A binder for this site on the bacterial ribosomal RNA large subunit methyltransferase H faces a mixed chemical problem. The surface spans helices and loops, and it sets aromatic and aliphatic side chains, which favor burial, beside charged groups that need water or a polar partner.

Target sequence: MLRIHYIFVGKLKTPFWRSAADHYDNRIKRWYKCRETIIRDGAGKDPSEKIAREGRAILSKITPGDLVICLDEHGRTMTSTGLAHTLQTWFEHPAKAPCFVIGGAYGLDQQVLDRADILLSLGPMTLPHELARVTLLEQLYRAGTILKKIPYHHA

The starting design is a 71-residue minibinder that meets the target with its first and second helices.

Starting sequence: DEDDEESEDALFFARILLEAIESAGDNRRLRDAAIFLVASLLERASDSGSDELRETARRYRRILRRIRRSQ

A model of the two together, with the target as the first chain:
């Protein structure tokens, strides 16, 4: 079974975001073995200290087999078809699995962005982090439905 | 069938986003992002074969139009 790793900073706190995430996660798990790693919010008063601590924790959870995709508003945008084809290419790597990384309220530290293999944008605007997480899951679900139509079109 | 399930799932998220817009208050970033996403999801659902799903999508479009007019 194909694998996906998620590294998220913080838990979903809003019930309707949690409900939406569960909905799409249950669909995605039909196709992929998913592992979710939750990083605690960084301690301290200074935002820079918080994201630095979160960044070190994120890096410690990345494994050698992870193809690291960080969500970043300045990253590359893709159509749903583009994301589907990109996922297909990633799953063809014999030793790699996609690892999607979403930061907390202050975003991702530069050390994490420097590690990323890909910077991905989910749209033309900044998404609050809970919405970004749900949107990622919905886009992964949509990409999966596209892939099922493309590779195995049987007459 | 898979096309109806995909539309049902898109409409599910659209409903959640409409709820998020209503609860956003002064959070313009959340409101603007959610409005954009609802529009995108409703466009996908417009091709559903089910009358029930098409009616739901029309209902959500009317709600979205009211939201846009109210700023």
């Amino acid at each position: 079974m194909l694998r996906i790793h998620y590294i998220f900073v913080g838990k979903l706190k809003t019930p309707f975001w949690r409900s939406a995430a569960d909905h799409y996660d249950n669909r995605i798990k039909r196709w992929y073995k998913c592992r979710e790693t939750i990083i605690r919010d960084g301690a301290g008063k200074d935002p820079s200290e918080k994201i630095a601590r979160e960044g070190r924790a994120i890096l410690s959870k990345i494994t050698p087999g992870d193809l690291v995709i960080c969500l970043d508003e300045h990253g590359r945008t893709m159509t749903s078809t583009g994301l589907a084809h990109t996922l297909q290419t990633w799953f063809e790597h014999p030793a790699k699995a996609p690892c999607f990384v979403i930061g907390g309220a202050y975003g991702l530290d530069q050390q994490v962005l420097d590690r990323a293999d890909i910077l991905l944008s989910l749209g033309p605007m900044t998404l609050p982090h809970e919405l970004a997480r749900v949107t990622l899951l919905e886009q992964l679900y949509r990409a999966g439905t596209i892939l099922k139509k493309i590779p195995y079109h049987h007459a | 069938d898979e096309d109806d399930e995909e539309s049902e799932d898109a409409l599910f998220f659209a409903r959640i986003l409409l709820e998020a817009i209503e609860s956003a208050g002064d959070n313009r970033r959340l409101r603007d992002a959610a409005i954009f996403l609802v529009a995108s999801l409703l466009e996908r659902a417009s091709d559903s074969g089910s009358d029930e799903l098409r009616e739901t999508a029309r209902r959500y479009r009317r709600i979205l139009r009211r939201i846009r007019r109210s700023q």

Structures and binding outcomes alike are predictions from a modeled interface, not measurements. Each candidate is made from, and compared with, the best design so far, called the incumbent. Mutations are always in the binder.

## Candidate 1

Phe13 to Leu and Glu19 to Leu both alter helix 1. Phe13 rests against target Tyr24, Val134, Thr135 and Glu138, and Glu19 against target Phe16. Computed binding goes down sharply, and no reliable pose emerges. Leucine may underfill the space of the phenyl ring, though either mutation could be responsible.

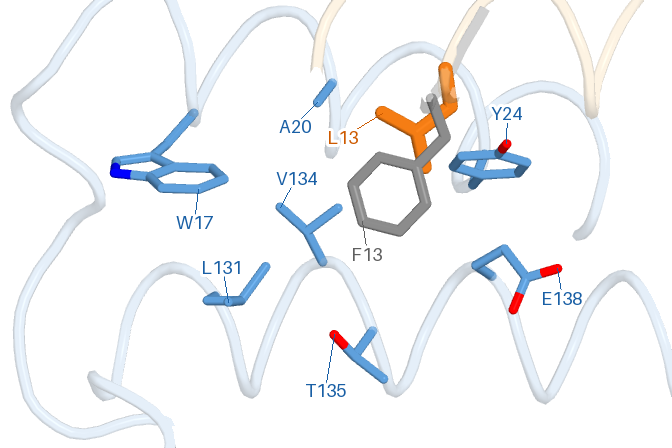
Phe13 to Leu near target Tyr24, Val134, Thr135 and Glu138, with the old side chain gray, the new one orange and target residues blue. Only one of the repeated predictions is pictured each time, with dashes for its possible hydrogen bonds; only those that persist from model to model count as bonds in the text.

## Candidate 2

Glu5 to Lys reverses a helix 1 charge that pairs with target Arg30. Predicted affinity is lower, and the binder's placement becomes uncertain. Lysine probably exchanges attraction for repulsion beside this arginine.

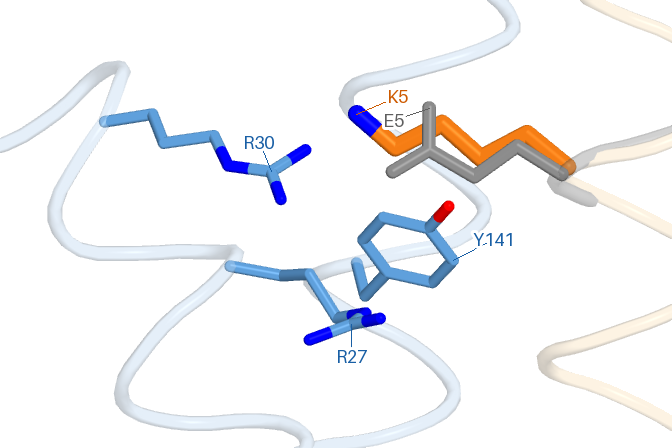
Glu5 to Lys, overlaid on the earlier pose, with target Arg27, Arg30 and Tyr141.

## Candidate 3

Ala33 to Val and Arg44 to Glu fall in helix 2. Ala33 touches target Met125, while Arg44 forms a salt bridge with target Glu138 and lies against the like-charged target Arg142. The pair is strongly disfavored by the calculation and cannot be placed with confidence. Valine may crowd the loop, or glutamate may repel target Glu138.

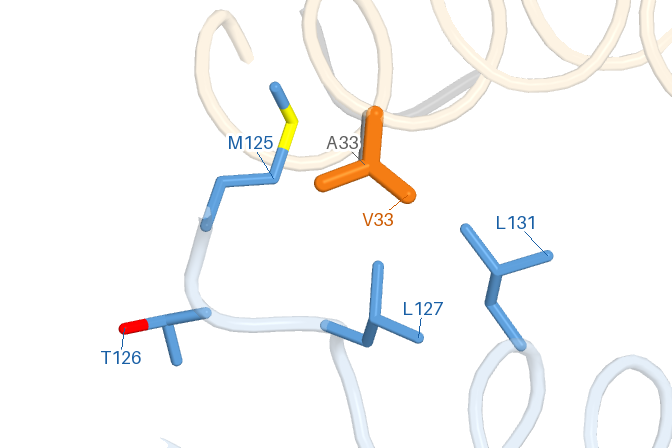
Ala33 to Val, overlaid on the earlier pose, with target Met125, Thr126, Leu127 and Leu131.

## Candidate 4

Asp9 to Gln accompanies Phe13 to Trp. Asp9, in helix 1, hydrogen-bonds to target His23 and Tyr141, has a backbone hydrogen bond with target Tyr24, and pairs with target Arg27. Phe13 occupies the patch around target Val134. The mutations are predicted to destabilize the complex greatly, leaving no dependable pose. Loss of the charge and an oversized ring are both plausible causes.

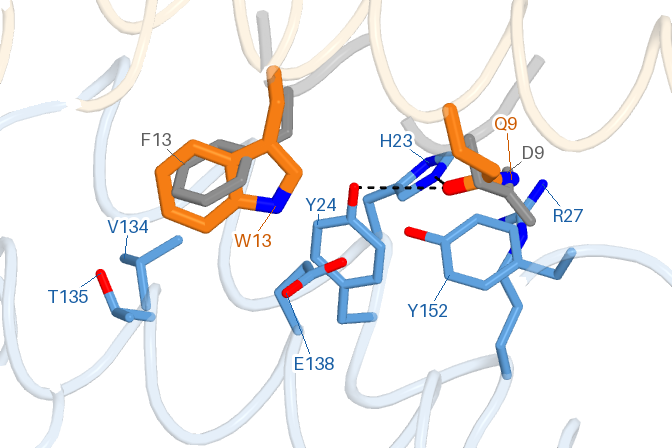
Asp9 to Gln and Phe13 to Trp with target His23, Tyr24, Arg27, Val134, Thr135 and Glu138.

## Candidate 5

Phe12 to Trp and Leu30 to Phe enlarge a side chain on each helix. Phe12 contacts target Ala20 and His23, and Leu30 contacts target Pro128. Predicted affinity is far lower, with no settled binding mode. One or both sites may lack room for the added bulk.

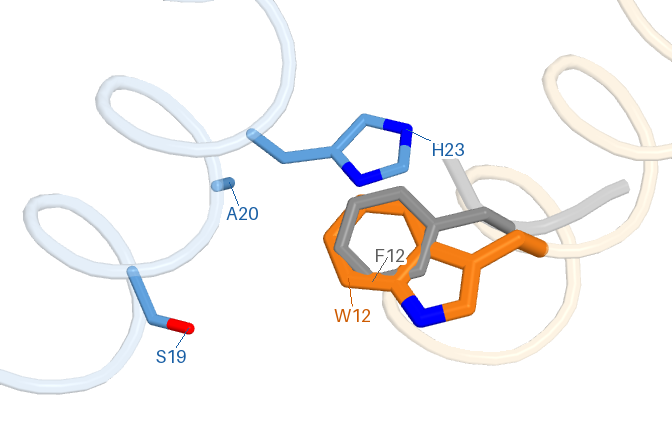
Phe12 to Trp with target Ser19, Ala20 and His23.

## Candidate 6

Glu19 to Gln neutralizes the side chain lying against target Phe16. Computed binding goes up, and this becomes the incumbent. Gln19 only grazes the ring, so contacts do not explain the gain. An amide may be easier than a carboxylate to hold beside a nonpolar surface.

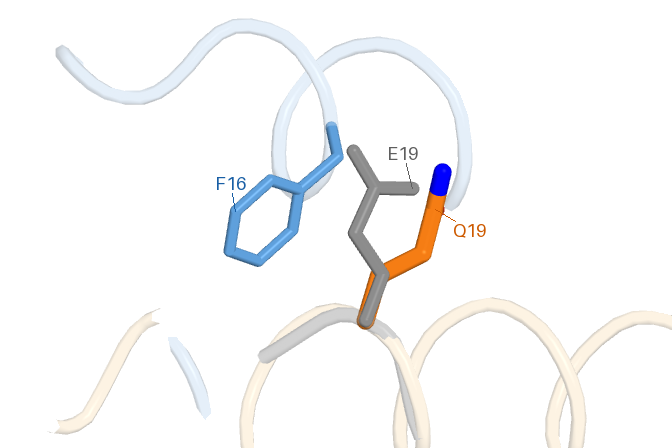
Glu19 to Gln beside target Phe16.

## Candidate 7

Phe12 to Thr is combined with Leu17 to Tyr in helix 1. Phe12 now covers target Ala20, His23 and Tyr24, and Leu17 meets target Trp17. The calculation heavily disfavors the pair and yields no trustworthy pose. Threonine may leave a gap, or tyrosine may fit poorly where leucine sits.

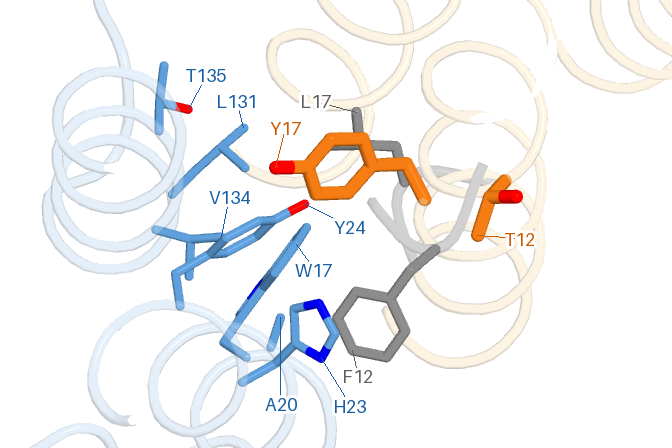
Phe12 to Thr and Leu17 to Tyr with target Trp17, Ala20, His23, Tyr24 and Leu131.

## Candidate 8

The mutations are Glu5 to Gln, Arg29 to Gln and Ala45 to Val. In the incumbent, Glu5 only brushes target Tyr141. On helix 2, Arg29 touches target Thr126, and Ala45 has no lasting contact. The set is predicted to stabilize the complex and is carried forward. Gln29 contacts both Thr126 and Pro128 of the target, Gln5 skims target Arg27 and Tyr141, and Val45 stays clear. A closer fit to the loop may help, but no mutation is isolated.

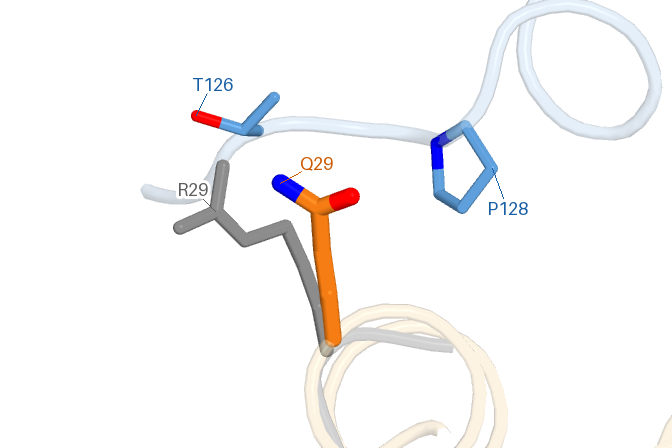
Arg29 to Gln with target Thr126 and Pro128.

## Candidate 9

Phe36 to Leu and Arg44 to Gln alter helix 2, where Phe36 lies on target Pro124 and Met125 and Arg44 pairs with target Glu138. Computed binding drops steeply. Leu36 keeps only the methionine contact, and Gln44 hydrogen-bonds to target Arg142 in place of the salt bridge. Binder Glu6 also loses its salt bridge to that arginine. The new hydrogen bond apparently cannot offset the lost packing and charge pairing.

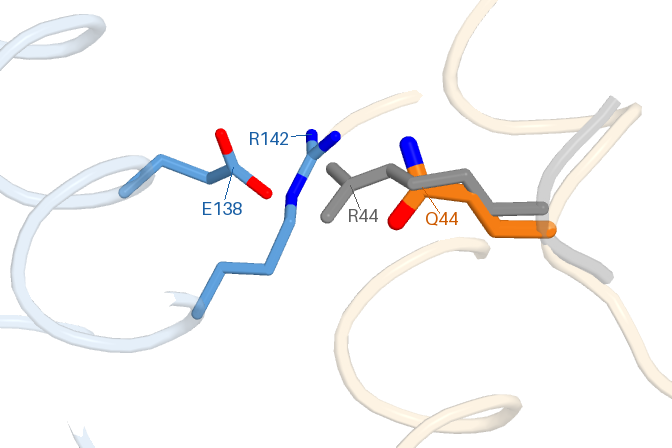
Arg44 to Gln with target Glu138 and Arg142.

## Candidate 10

Phe36 to Tyr adds a hydroxyl to the ring on target Pro124 and Met125. Predicted affinity is essentially unchanged, and the incumbent stays. Tyr36 keeps the same partners, while binder Phe13 gains contact with target Leu131. The ring probably does the work, with the hydroxyl merely tolerated.

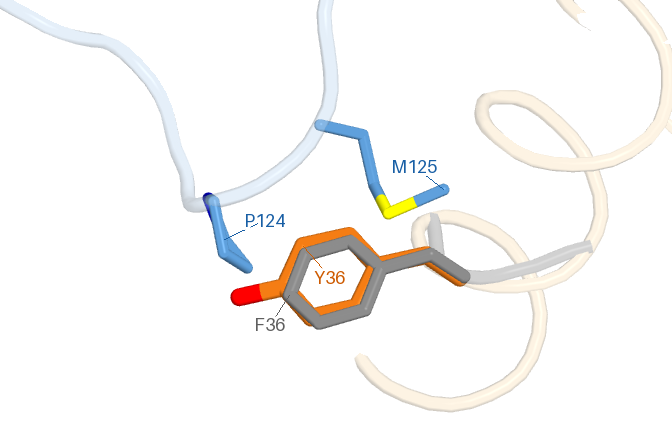
Phe36 to Tyr with target Pro124 and Met125.

## Candidate 11

Glu8 to Ala changes a helix 1 residue with no persistent target contact, and Leu37 to Ile changes a helix 2 residue resting on target Leu131. Computed binding goes down. Ala8 remains out of contact and Ile37 keeps its partner, so the contacts offer no explanation. Isoleucine's branching near the backbone might suit the helix less well.

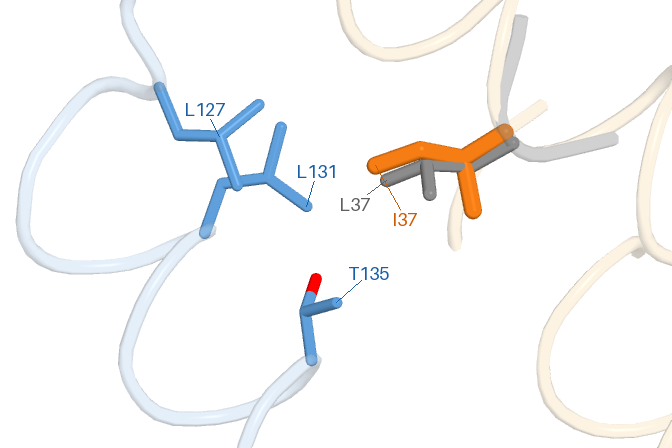
Leu37 to Ile with target Leu127, Leu131 and Thr135.

## Candidate 12

Asp3 to Glu and Ser7 to Val lie early in helix 1. Asp3 forms a salt bridge with target Lys149, whereas Ser7 has no regular partner. The calculation favors this candidate, which replaces the incumbent. Neither new residue holds a steady contact, and binder Glu6 loses its salt bridge to target Arg142. The contacts do not account for the gain, though those salt bridges appear dispensable.

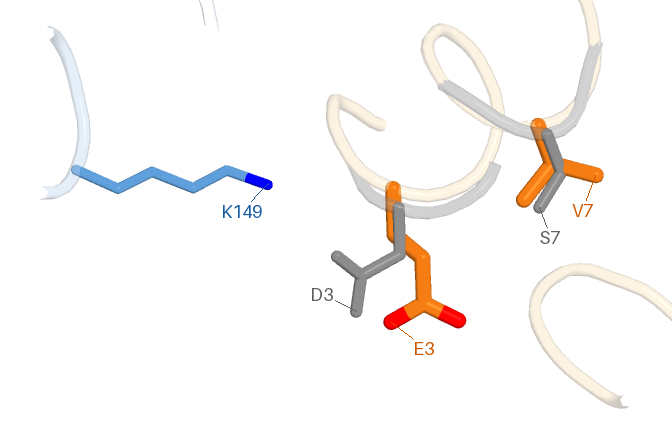
Asp3 to Glu and Ser7 to Val with target Lys149.

## Candidate 13

Glu6 to Gln removes the charge from a residue that touches target Thr145 and pairs with target Lys149. This is predicted to destabilize the complex. Gln6 makes only glancing contact with target Tyr141, Thr145 and Lys149. An acid probably suits this basic neighborhood better than an amide.

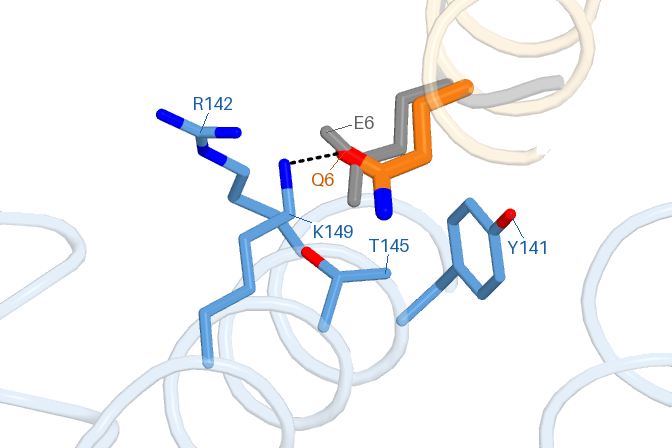
Glu6 to Gln with target Tyr141, Arg142, Thr145 and Lys149.

## Candidate 14

Ala33 to Ser and Leu41 to Pro both alter helix 2. Ala33 sits on target Met125, and Leu41 just reaches target Glu138. Predicted affinity is higher, and both mutations are retained.

Ser33 lightly touches the target loop from Met125 to Pro128, as well as target Leu131, and Pro41 has no steady contact. Binder Gln29 gains a hydrogen bond to the backbone of target Thr126, and binder Leu30 reaches target Trp17 and Leu131. Meanwhile, binder Asp9 loses its hydrogen bonds with target His23 and Tyr24, and Glu6 leaves target Thr145. Proline often bends helices, so the binder may have reseated, but neither mutation can be credited alone.

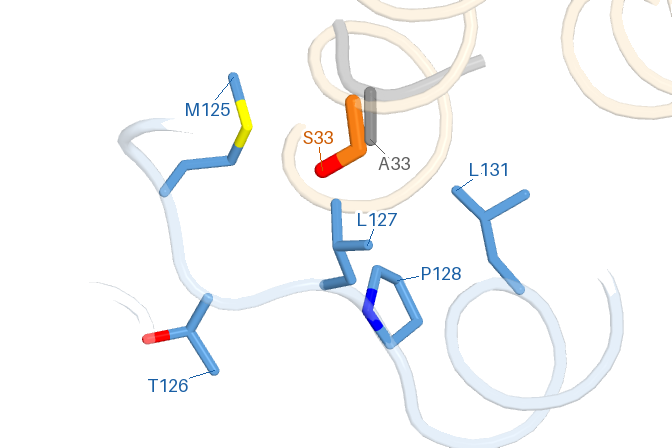
Ala33 to Ser with target Met125, Thr126, Leu127, Pro128 and Leu131.

## Candidate 15

Ser33 to Ala and Ala34 to Ser move a hydroxyl one position along helix 2. Ser33 skims the target loop, and Ala34 grazes target Leu131. Computed binding holds about level, so the incumbent stands. Ala33 rests on target Met125 and Leu127, Ser34 keeps the light contact, and binder Gln29 loses its hydrogen bond to target Thr126. Small size may matter more here than the hydroxyl or that bond.

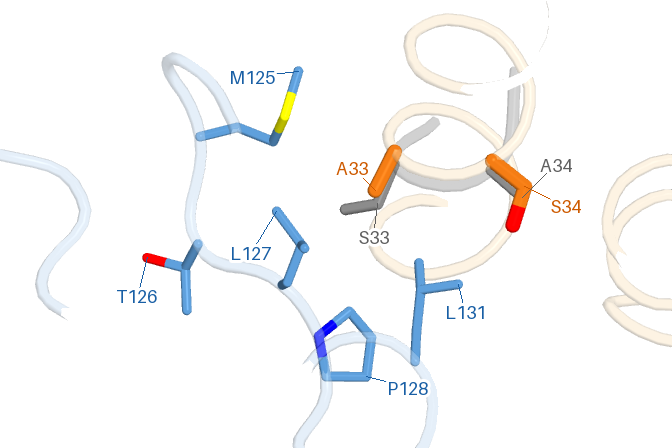
Ser33 to Ala and Ala34 to Ser with target Met125, Thr126, Leu127, Pro128 and Leu131.

## Candidate 16

Phe12 to Trp is paired with Phe36 to Asn. Phe12 contacts target His23 and Tyr24, and Phe36 spans target Gly123, Pro124 and Met125. Predicted affinity falls a long way, and the pose is unresolved. Asparagine would give up the ring's nonpolar packing, and tryptophan may again be too large, but their effects cannot be separated.

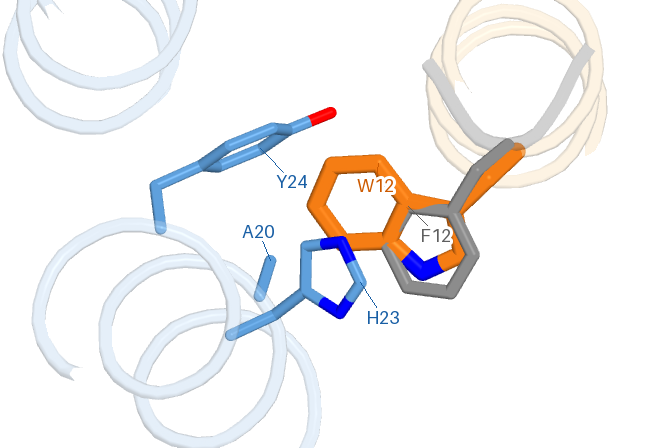
Phe12 to Trp, overlaid on the earlier pose, with target Ala20, His23 and Tyr24.

## Candidate 17

Leu17 to Ile reshapes a side chain that now makes only slight contact with target Leu131. The mutation is predicted to destabilize the complex severely, and no convincing pose remains. So light a contact does not explain this. Leucine's shape may support the binder's own helix packing, which could also account for the result with Tyr17.

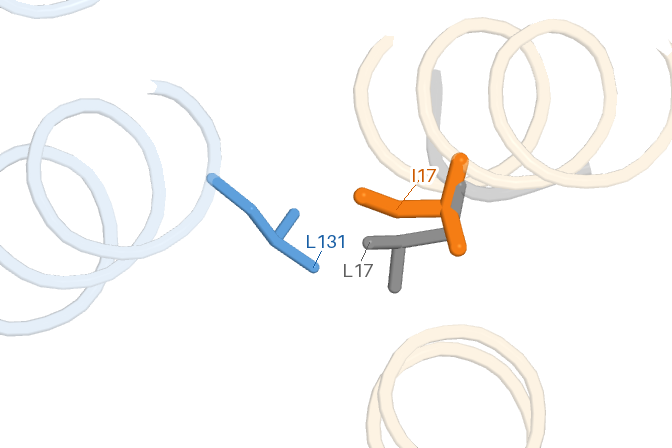
Leu17 to Ile beside target Leu131.

## Candidate 18

Glu6 to Tyr and Ala34 to Phe introduce aromatic rings. Glu6 now lies against target Tyr152, and Ala34 brushes target Leu131. Computed binding goes down markedly, with no well-defined placement. Losing the acid may hurt, as it seems to with Gln6, and phenylalanine may overcrowd position 34.

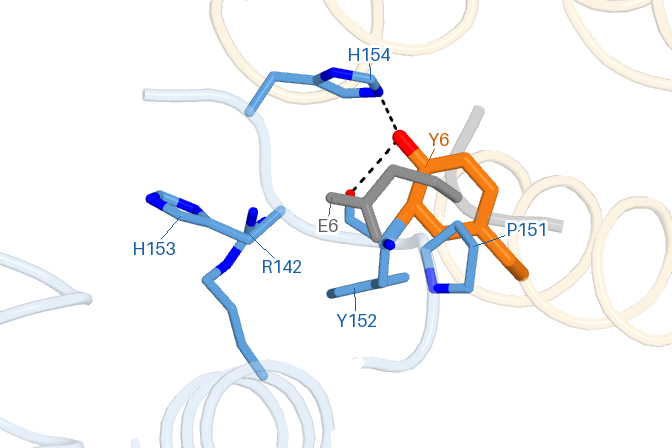
Glu6 to Tyr with target Arg142, Pro151, Tyr152, His153 and His154.

## The final design

The best design overall is candidate 14, which has a confidently modeled interface and far higher predicted affinity than the start. It carries Asp3 to Glu, Glu5 to Gln, Ser7 to Val, Glu19 to Gln, Arg29 to Gln, Ala33 to Ser, Leu41 to Pro and Ala45 to Val.

Final sequence: DEEDQEVEDALFFARILLQAIESAGDNRQLRDSAIFLVASPLERVSDSGSDELRETARRYRRILRRIRRSQ

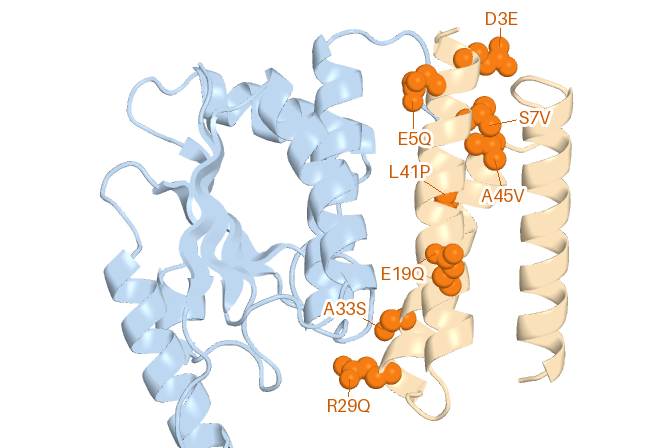
The final complex, with the target pale blue, the binder pale orange and side chains that differ from the start as orange spheres.

## What the predictions favor

The predictions favor keeping the binder's nonpolar face. On helix 1, Phe12 meets target His23 and Tyr24, Phe13 meets target Thr135 and Glu138, and Ile16 and Ala20 together cover target Phe16, Trp17, Ala20 and Tyr24. On helix 2, Leu30 and Leu37 converge on target Leu131, and position 36 accepts Phe or Tyr against the target's Gly123 to Met125 loop.

Around this face, the calculation favors an acid at binder position 6 and a neutral amide at 19. The best design also has Asp9 bonded to target Tyr141, Gln29 at the target Thr126 backbone, Arg44 paired with target Glu138, and small residues at 33 and 34.

Lys at binder position 5, Gln at 6 and Ile at 17 are each disfavored on their own. Resizing Phe12 or Phe13, removing the ring at 36, enlarging positions 30 or 34, placing Val at 33, and replacing Asp9 or Arg44 also look risky, although that evidence comes only from combined mutations.